# Tuning a nanobody loop against an archaeal acylphosphatase

The surface this nanobody covers has two parts: an exposed β-strand, whose backbone offers hydrogen bonds, and a neighbouring helix that mixes charged and uncharged side chains. Both belong to the acylphosphatase of Candidatus Altiarchaeales archaeon HGW-Altiarchaeales-1.

Target sequence: MYKIKIKGIVQGVGFRPFIYRECVKRNLNGYVKNTGEGVEVVIDDDIENFTEILKGEIPPLARIESYEIFDLNETDKFNGFKILESSEGKGISFVPADAL

Starting nanobody: QVQLVESGGGPVEAGGSLRLSCAASGRTFSIAQMAWFRQAPGKEREFLSVLYFGSDSTSIADSVKGRFTMSRDPAKITVYLQMNGLKPEDTAVYYCAANDIIIRSTRPKASFYDDWGQGTQVTVSS

Folding the sequences together gives this model.
């Protein structure tokens, strides 16, 4: 399981629907949502297939400045790929207790 | 549109040192990070080190930490790999790679990089 944090011009430019379509096309499961810092994607497998999406033709108004990949070392699977509302992440951004 | 040329490889005795260079040319203003990888015969490319332009911060793989150091020329887009205490198991083709986006990872992969040099051979004899 991987978490990808994407920074740049990635909100309000059709970026989340683009990620959704490309992930569905490639049978990647997980979610995408807006965050205070950009866009968060979680996928359960195949990080190399996902990074190919970011190298492809992204929406014309979007611009990726950087991204960070976290390997979560989990084997759990998602059912399909979803666009989540930004508030579905509990509404408050904080560091997990084990990261402090 | 970015060309990378590695140099400084060759034969070296065990315990010796080499300094590899990678010179970038072409659209070098777009380079956000440069990395060193190596490939021993019959193995996959192994990540060694990355330098992030802008901060000039570096990260180095645990397998070579304390022996290898990455740096850059402050005046041009050239990066170096200083290799000390060389061992026969360091025998490989050493590759320079570059990307126009900063990609941070605890497990860097060769597939994250778009631009590659042709490599320089390092051969460590006992």
């Amino acid at each position: 399981m991987y978490k990808i944090k994407i920074k740049g011009i990635v909100q309000g430019v059709g970026f989340r629907p683009f990620i959704y379509r490309e992930c569905v096309k490639r049978n990647l499961n997980g979610y995408v949502k807006n965050t205070g810092e950009g866009v968060e994607v979680v996928i359960d497998d195949d990080i190399e297939n996902f990074t190919e999406i970011l190298k492809g033709e992204i929406p014309p108004l979007a611009r990726i400045e950087s991204y960070e990949i976290f390997d979560l070392n989990e084997t759990d699977k998602f059912n399909g790929f979803k666009i989540l509302e930004s508030s579905e992440g509990k509404g408050i951004s904080f560091v997990p207790a084990d990261a402090l | 549109q970015v060309q990378l040329v590695e140099s400084g490889g060759g034969p070296v005795e065990a315990g010796g040192s080499l300094r590899l260079s990678c010179a970038a040319s072409g659209r070098t203003f777009s380079i956000a990070q440069m990395a060193w990888f190596r490939q021993a015969p019959g193995k996959e490319r192994e990540f060694l080190s990355v330098l992030y332009f802008g901060s000039d911060s570096t990260s180095i793989a645990d397998s070579v930490k304390g022996r290898f150091t990455m740096s850059r020329d402050p005046a041009k887009i050239t990066v170096y790999l200083q290799m000390n205490g060389l061992k026969p198991e360091d025998t490989a083709v050493y590759y320079c790679a570059a990307n126009d986006i900063i990609i941070r990872s605890t497990r860097p992969k060769a597939s994250f990089y778009d631009d590659w040099g042709q490599g320089t051979q390092v051969t460590v004899s006992s």

Nothing here is measured: every structure and every effect on binding is a prediction. Residues are numbered sequentially along each chain, without an antibody numbering scheme.

The binder engages through CDR3. Its residues 101 to 107 follow the target's strand from Ile64 to around Asp71, while residues 109 to 114 face the helix from Ile47 to Lys55. Mutations are always in the binder, and each mutant is built on and compared with the best design so far.

## The groove and the paired backbone

The first mutation is F112L. The binder's Phe112 lies between helix and strand, against the target's Thr51 and Ile69. The predicted effect on binding is neutral. Leu112 keeps Thr51 but lets go of Ile69, and the binder's Lys109 loses touch with the target's Ile47. An aromatic ring seems dispensable here, but with no gain the starting design stays.

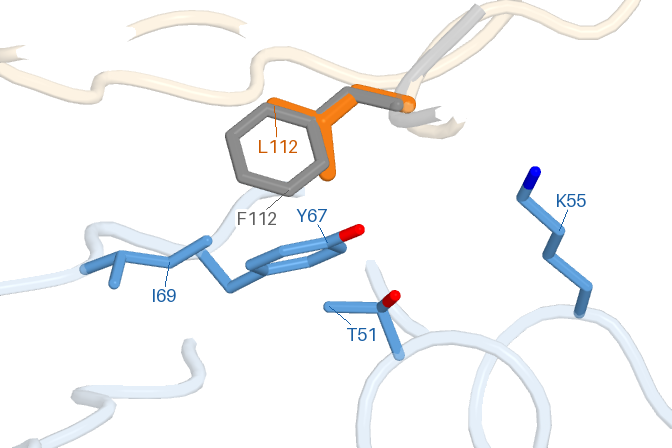
F112L near Thr51, Lys55, Tyr67 and Ile69, with the old side chain in gray, the new one in orange and target residues in blue. These views use one predicted model apiece and draw its polar contacts as dashes; the discussion ignores those that don't recur across predictions.

S105P replaces a serine that only grazes the target's Ile69. Carrying it, the nanobody is expected to be a weaker binder than the best design so far. The mutant has no reliable predicted placement on the target. Proline restricts the backbone and may distort the neighbouring strand pairing.

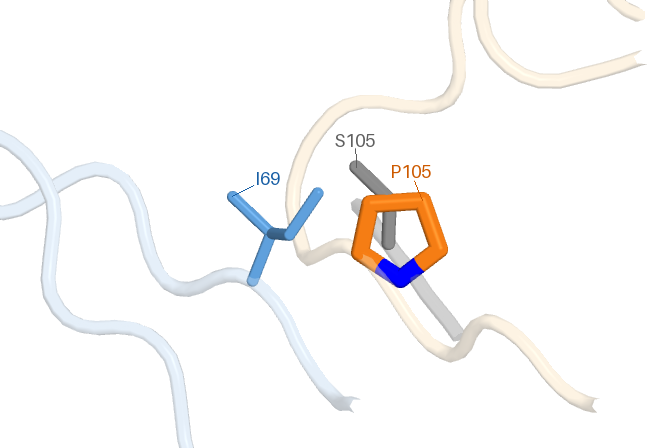
S105P beside the target's Ile69.

R104P changes an arginine that rests against the target's Glu68 and forms backbone hydrogen bonds with Tyr67 and Ile69. The predicted result is a poorer binder, and its position on the target is uncertain. Proline has no amide hydrogen to donate, so it probably cannot sustain both bonds.

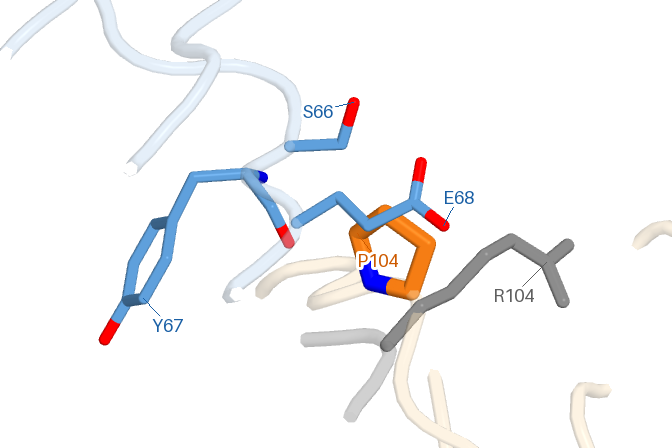
R104P laid onto the earlier design's pose, with the target's Ser66, Tyr67 and Glu68.

I102L+I103H+S111L touches both strand and helix. Ile102 contacts the target's Ser66 and pairs with the Tyr67 backbone, Ile103 leans on Tyr67, and Ser111 hydrogen-bonds to Glu48 and, through its backbone, to Lys55. Predicted engagement of the target wanes. No dependable complex emerges, and the three mutations cannot be judged separately.

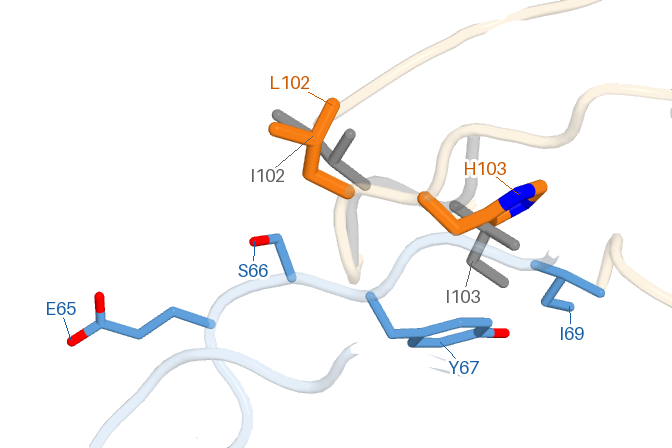
I102L and I103H by the target's Glu65, Ser66, Tyr67 and Ile69.

I103L+T106L alters the isoleucine on the target's Tyr67 and a threonine that brushes Ile69. The computed effect on binding is negative, and the docking is uncertain. Both mutations remove β-branched side chains, which favor an extended backbone, so either could unsettle this stretch.

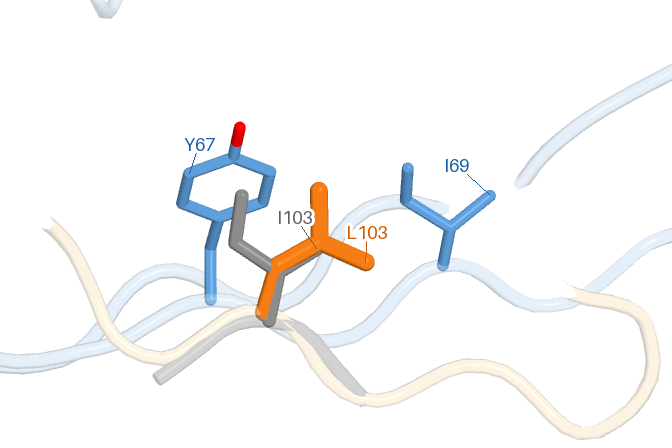
I103L next to the target's Tyr67 and Ile69.

## Charges around the helix and the strand's end

In S105R+R107L, the serine hardly reaches the target's Ile69, whereas Arg107 forms a salt bridge with Asp71 and a hydrogen bond with Asn73. This mutant is predicted to be a weaker binder than the best design so far. Its contacts cannot be read reliably. Leucine can make neither of the arginine's polar interactions, though the change at 105 may matter as much.

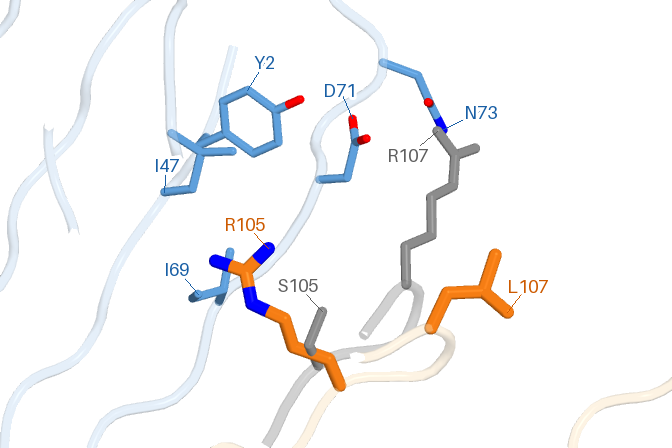
S105R and R107L laid onto the earlier design's pose, with the target's Tyr2, Ile47, Ile69, Asp71 and Asn73.

S111D replaces the serine that touches and hydrogen-bonds to the target's Glu48 while its backbone bonds to Lys55. It is expected to make a poorer binder, with no settled placement. Aspartate would bring a negative charge up to Glu48, so repulsion is a plausible cause.

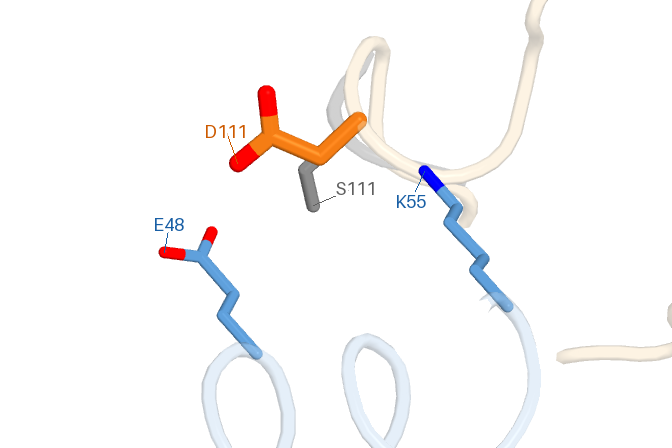
S111D with the target's Glu48 and Lys55.

K109R exchanges one positive side chain for another where the lysine lies against the target's Ile47 and Glu48. Engagement of the target is predicted to intensify. Arg109 forms a salt bridge with Glu48, probably because its broad guanidinium group meets a carboxylate more readily than the lysine's tip does. This mutant becomes the best design so far.

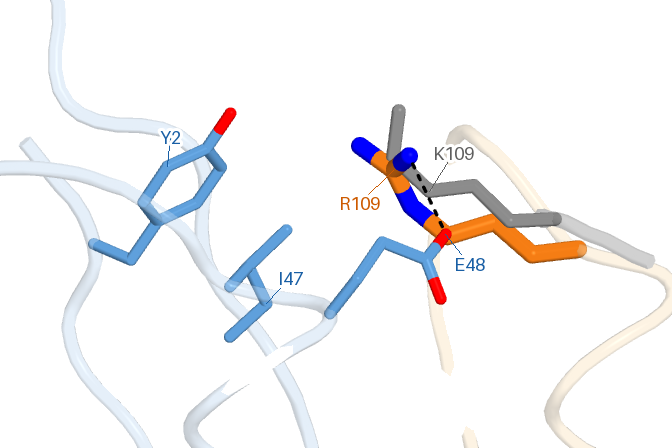
K109R near the target's Tyr2, Ile47 and Glu48.

R104S+S105N changes the arginine that pairs with the target's Tyr67 and Ile69 and covers Glu68, along with the serine at the edge of Ile69. The predicted effect is strongly negative, leaving no trustworthy pose. Serine can still make backbone hydrogen bonds, so the long, positive side chain beside Glu68 may matter too, although Asn105 could be responsible.

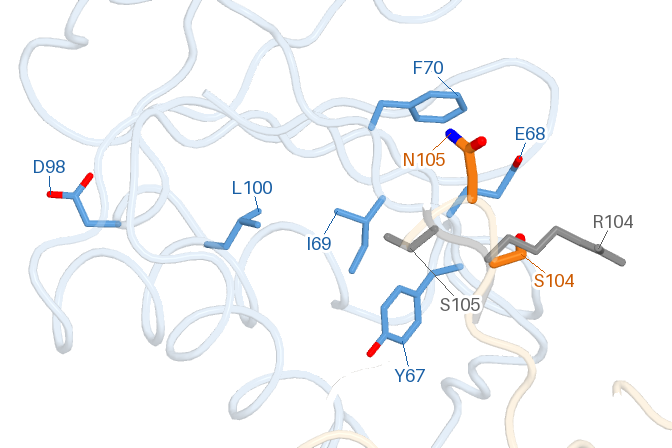
R104S and S105N among the target's Tyr67, Glu68, Ile69, Phe70, Asp98 and Leu100.

F112W enlarges a ring that, in the current design, sits against the target's Ile69. With it, the nanobody is modelled as a weaker binder. Trp112 touches the same residue, so the contacts do not explain the loss. The indole may simply be too bulky for the groove.

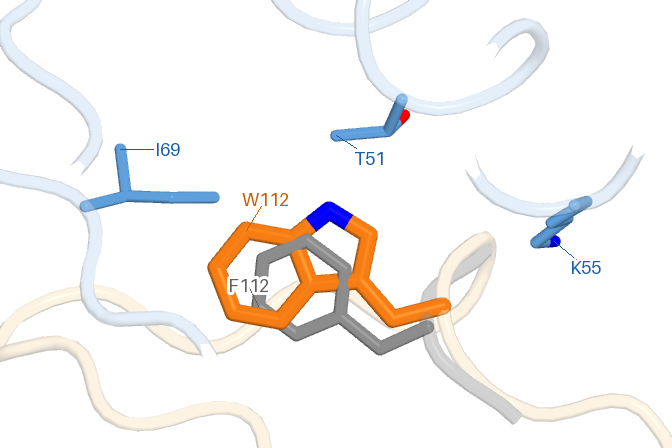
F112W with the target's Thr51, Lys55 and Ile69.

I102R+R107E+D114L changes the charge at three sites. Ile102 meets the target's Ser66 and the Tyr67 backbone, Arg107 now only skims Asp71, and Asp114 forms a salt bridge with Lys55. The mutant is predicted to be on par with the best design so far, and is not kept. Arg102 retains the old contacts and adds a backbone hydrogen bond to Glu65, and the binder's Arg109 settles against Glu48. However, Glu107 sits near the like-charged Asp71, and Leu114 touches Lys55 without a salt bridge. Gains and losses may cancel.

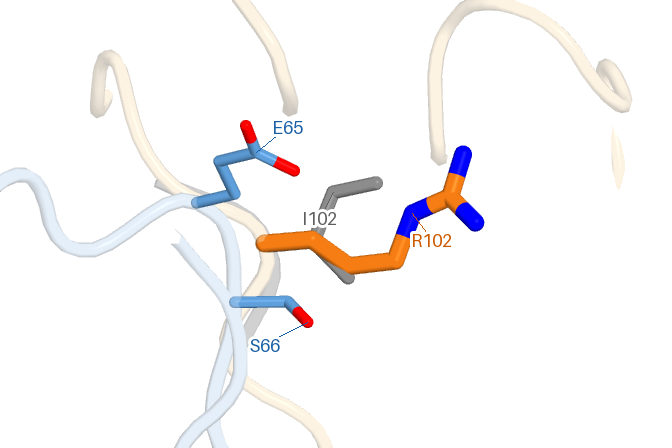
I102R beside the target's Glu65 and Ser66.

## Along the strand, from Ile64 to Asp71

A32K+I101V combines a CDR1 position that has no steady target contact with an isoleucine that touches the target's Ile64 and Tyr67. Modelled engagement intensifies, and both mutations are carried forward. Lys32 also makes no lasting contact, and Val101 keeps only Tyr67. The contacts do not account for the gain, and neither mutation can be credited alone.

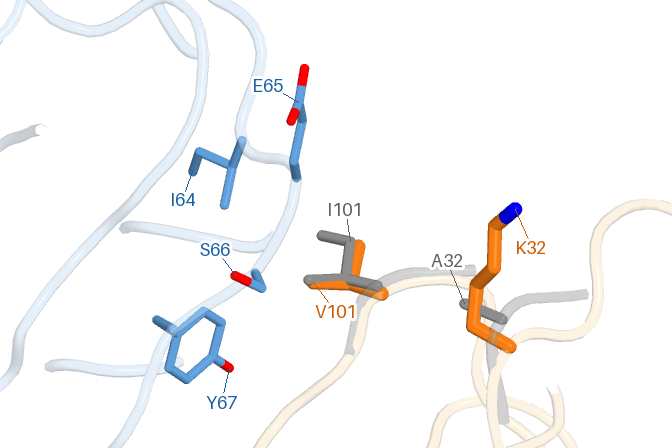
I101V and A32K, shown with the target's strand from Ile64 to Tyr67.

I103G+Y113V replaces the isoleucine resting on the target's Tyr67 and a tyrosine in glancing contact with Lys55. The computed effect is strongly negative, with no credible docking. Glycine removes the hydrophobic side chain and loosens the backbone, while losing Tyr113 might also disturb the loop's shape.

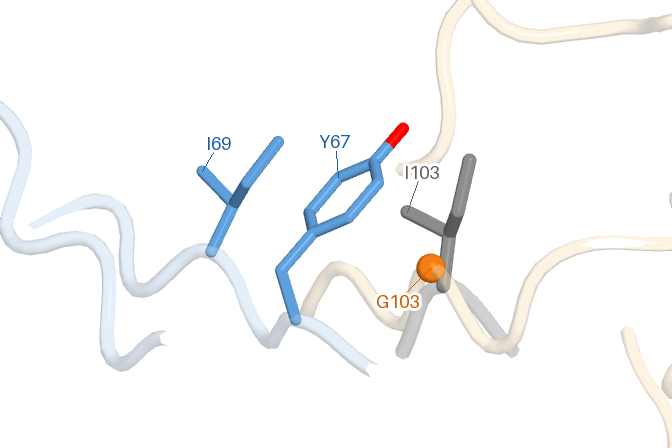
I103G by the target's Tyr67 and Ile69.

I102D+T106G+D114Q involves Ile102 on the target's Ser66 and Tyr67, Thr106 at the fringe of Ile69 and Asp71, and Asp114 in its salt bridge with Lys55. Carrying these, the nanobody is expected to be a far weaker binder, and its placement is unresolved. An aspartate near the target's Glu65, a more flexible loop and a lost charge pair could each contribute.

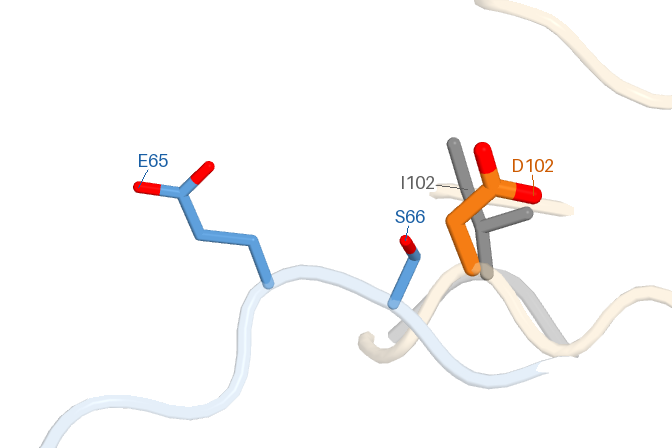
I102D laid onto the earlier design's pose, beside the target's Glu65 and Ser66.

T106S removes one methyl group from the threonine that lightly touches the target's Ile69 and Asp71. This is predicted to be a better binder, and it becomes the best design so far. Ser106 only brushes Ile69, so no new contact explains the gain. A small polar side chain may suit the loop's bend.

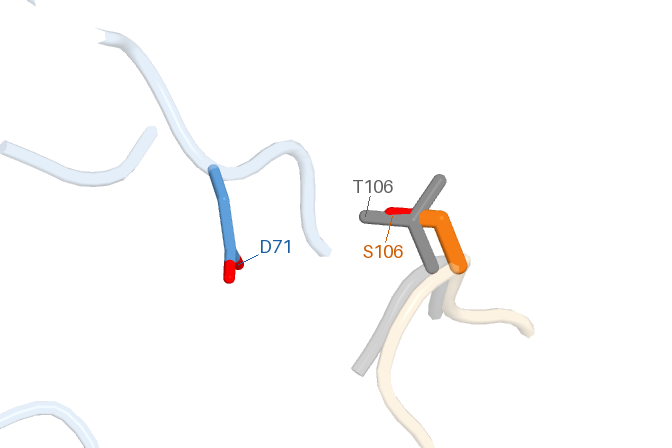
T106S near the target's Asp71.

## Around Tyr67 and the helix face

I103L now appears alone, replacing the isoleucine against the target's Tyr67. Predicted engagement wanes. Yet Leu103 reaches both Tyr67 and Ile69, the binder's Val101 picks up Ile64, and its Arg109 and Ser111 close in on Glu48. More contacts need not mean a better design: isoleucine's branching may hold the paired backbone in a better shape.

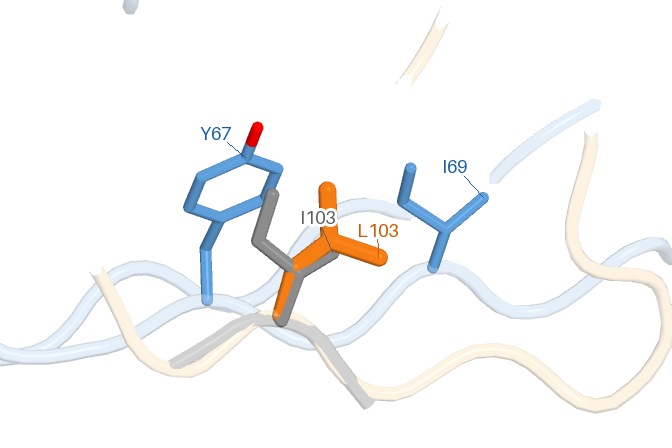
I103L with the target's Tyr67 and Ile69.

D114W replaces the aspartate that lies against the target's Lys55 and forms a salt bridge with it. The predicted effect on binding is strongly negative. Trp114 still touches the lysine but cannot pair with its charge. Since leucine was tolerated here in a triple mutant, tryptophan's bulk may add to the cost of the lost bridge.

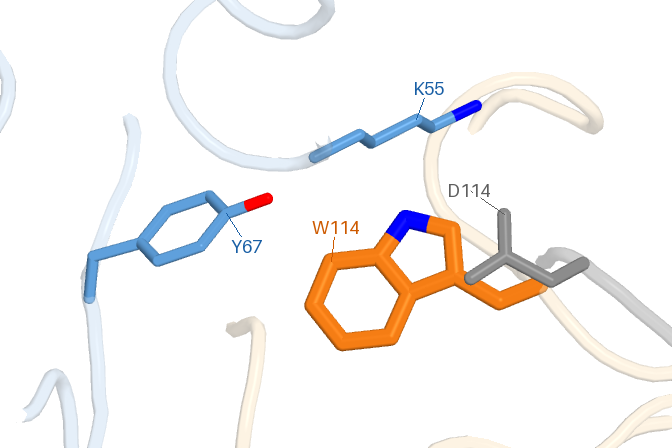
D114W near the target's Lys55 and Tyr67.

I102T+S111A+F112T shrinks three side chains. Ile102 meets the target's Ser66 and Tyr67, Ser111 hydrogen-bonds to Glu48 and Lys55, and Phe112 touches Ile69. This mutant is predicted to be a stronger binder than the best design so far, and all three mutations are kept. Thr102 adds a backbone hydrogen bond to Glu65, Ala111 rests on Glu48 while keeping its backbone bond to Lys55, and Thr112 contacts Thr51 instead of Ile69. The binder's Arg109 loses its salt bridge with Glu48. Longer strand pairing and a closer fit to the helix may outweigh that, but the credit cannot be divided.

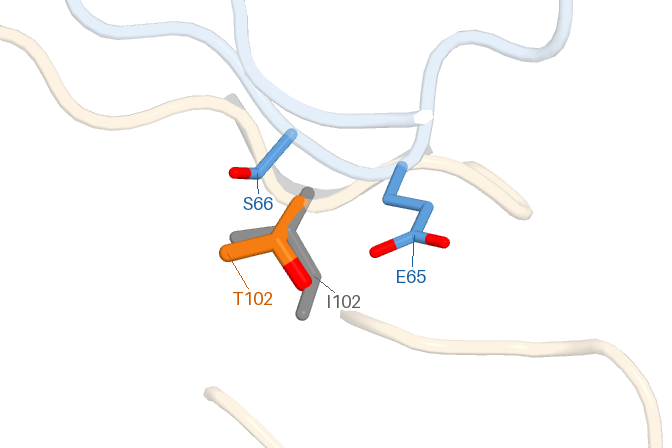
I102T beside the target's Glu65 and Ser66.

T102N+S105R+A111W changes the threonine paired with the target's Glu65 and Tyr67, the serine skirting Ile69, and the alanine against Glu48 and Lys55. It is expected to give a far poorer binder, with no convincing pose. Tryptophan may not fit so close to the helix, though the other two mutations could share the blame.

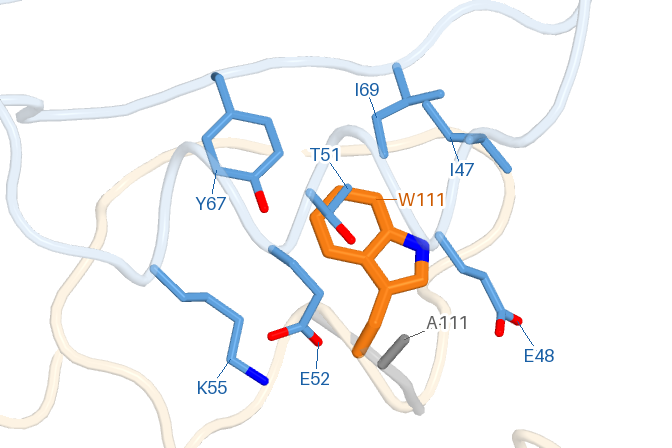
A111W laid onto the earlier design's pose, with the target's Ile47, Glu48, Thr51, Glu52, Lys55, Tyr67 and Ile69.

## The interface as a whole

The best design overall carries A32K+I101V+I102T+T106S+K109R+S111A+F112T. It is predicted to bind far better than the starting nanobody, and its interface is modelled with confidence.

Final nanobody: QVQLVESGGGPVEAGGSLRLSCAASGRTFSIKQMAWFRQAPGKEREFLSVLYFGSDSTSIADSVKGRFTMSRDPAKITVYLQMNGLKPEDTAVYYCAANDVTIRSSRPRAATYDDWGQGTQVTVSS

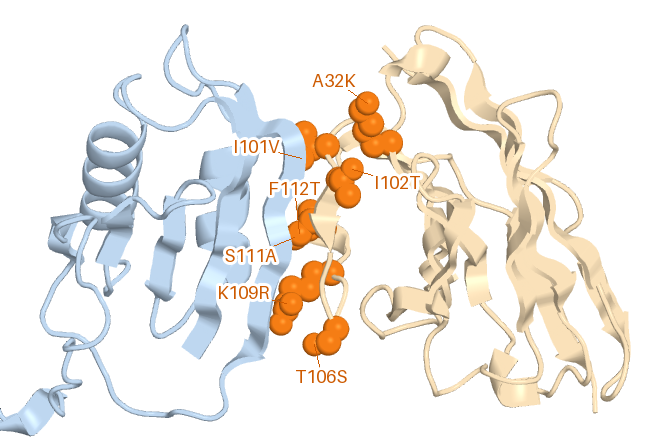
The final complex, with the target in pale blue, the binder in pale orange and the side chains that differ from the start as orange spheres.

On the strand, the predictions favor an extended binder backbone, with positions 102 and 104 hydrogen-bonded to the target's Glu65, Tyr67 and Ile69. Threonine serves at 102, and arginine at 104 lies along Glu68. The target's Tyr67 is covered by β-branched hydrophobic residues, valine at 101 and isoleucine at 103. Serine is favored at 106, and every mutant that replaces Ser105 fares worse, though only proline is tried there alone.

Against the helix, the predictions favor compact side chains: alanine at 111 on the target's Glu48 and threonine at 112 on Thr51. Complementary charges flank them. The binder's Asp114 pairs with Lys55, while Arg107 and Arg109 both form salt bridges with Asp71 in the final model, with Arg109 also resting on Ile47.

The changes to avoid, by these predictions, are proline at 104 or 105, replacement of Ile103 even by leucine, a negative charge at 111 beside the target's Glu48, and tryptophan at 112 or 114 and probably at 111.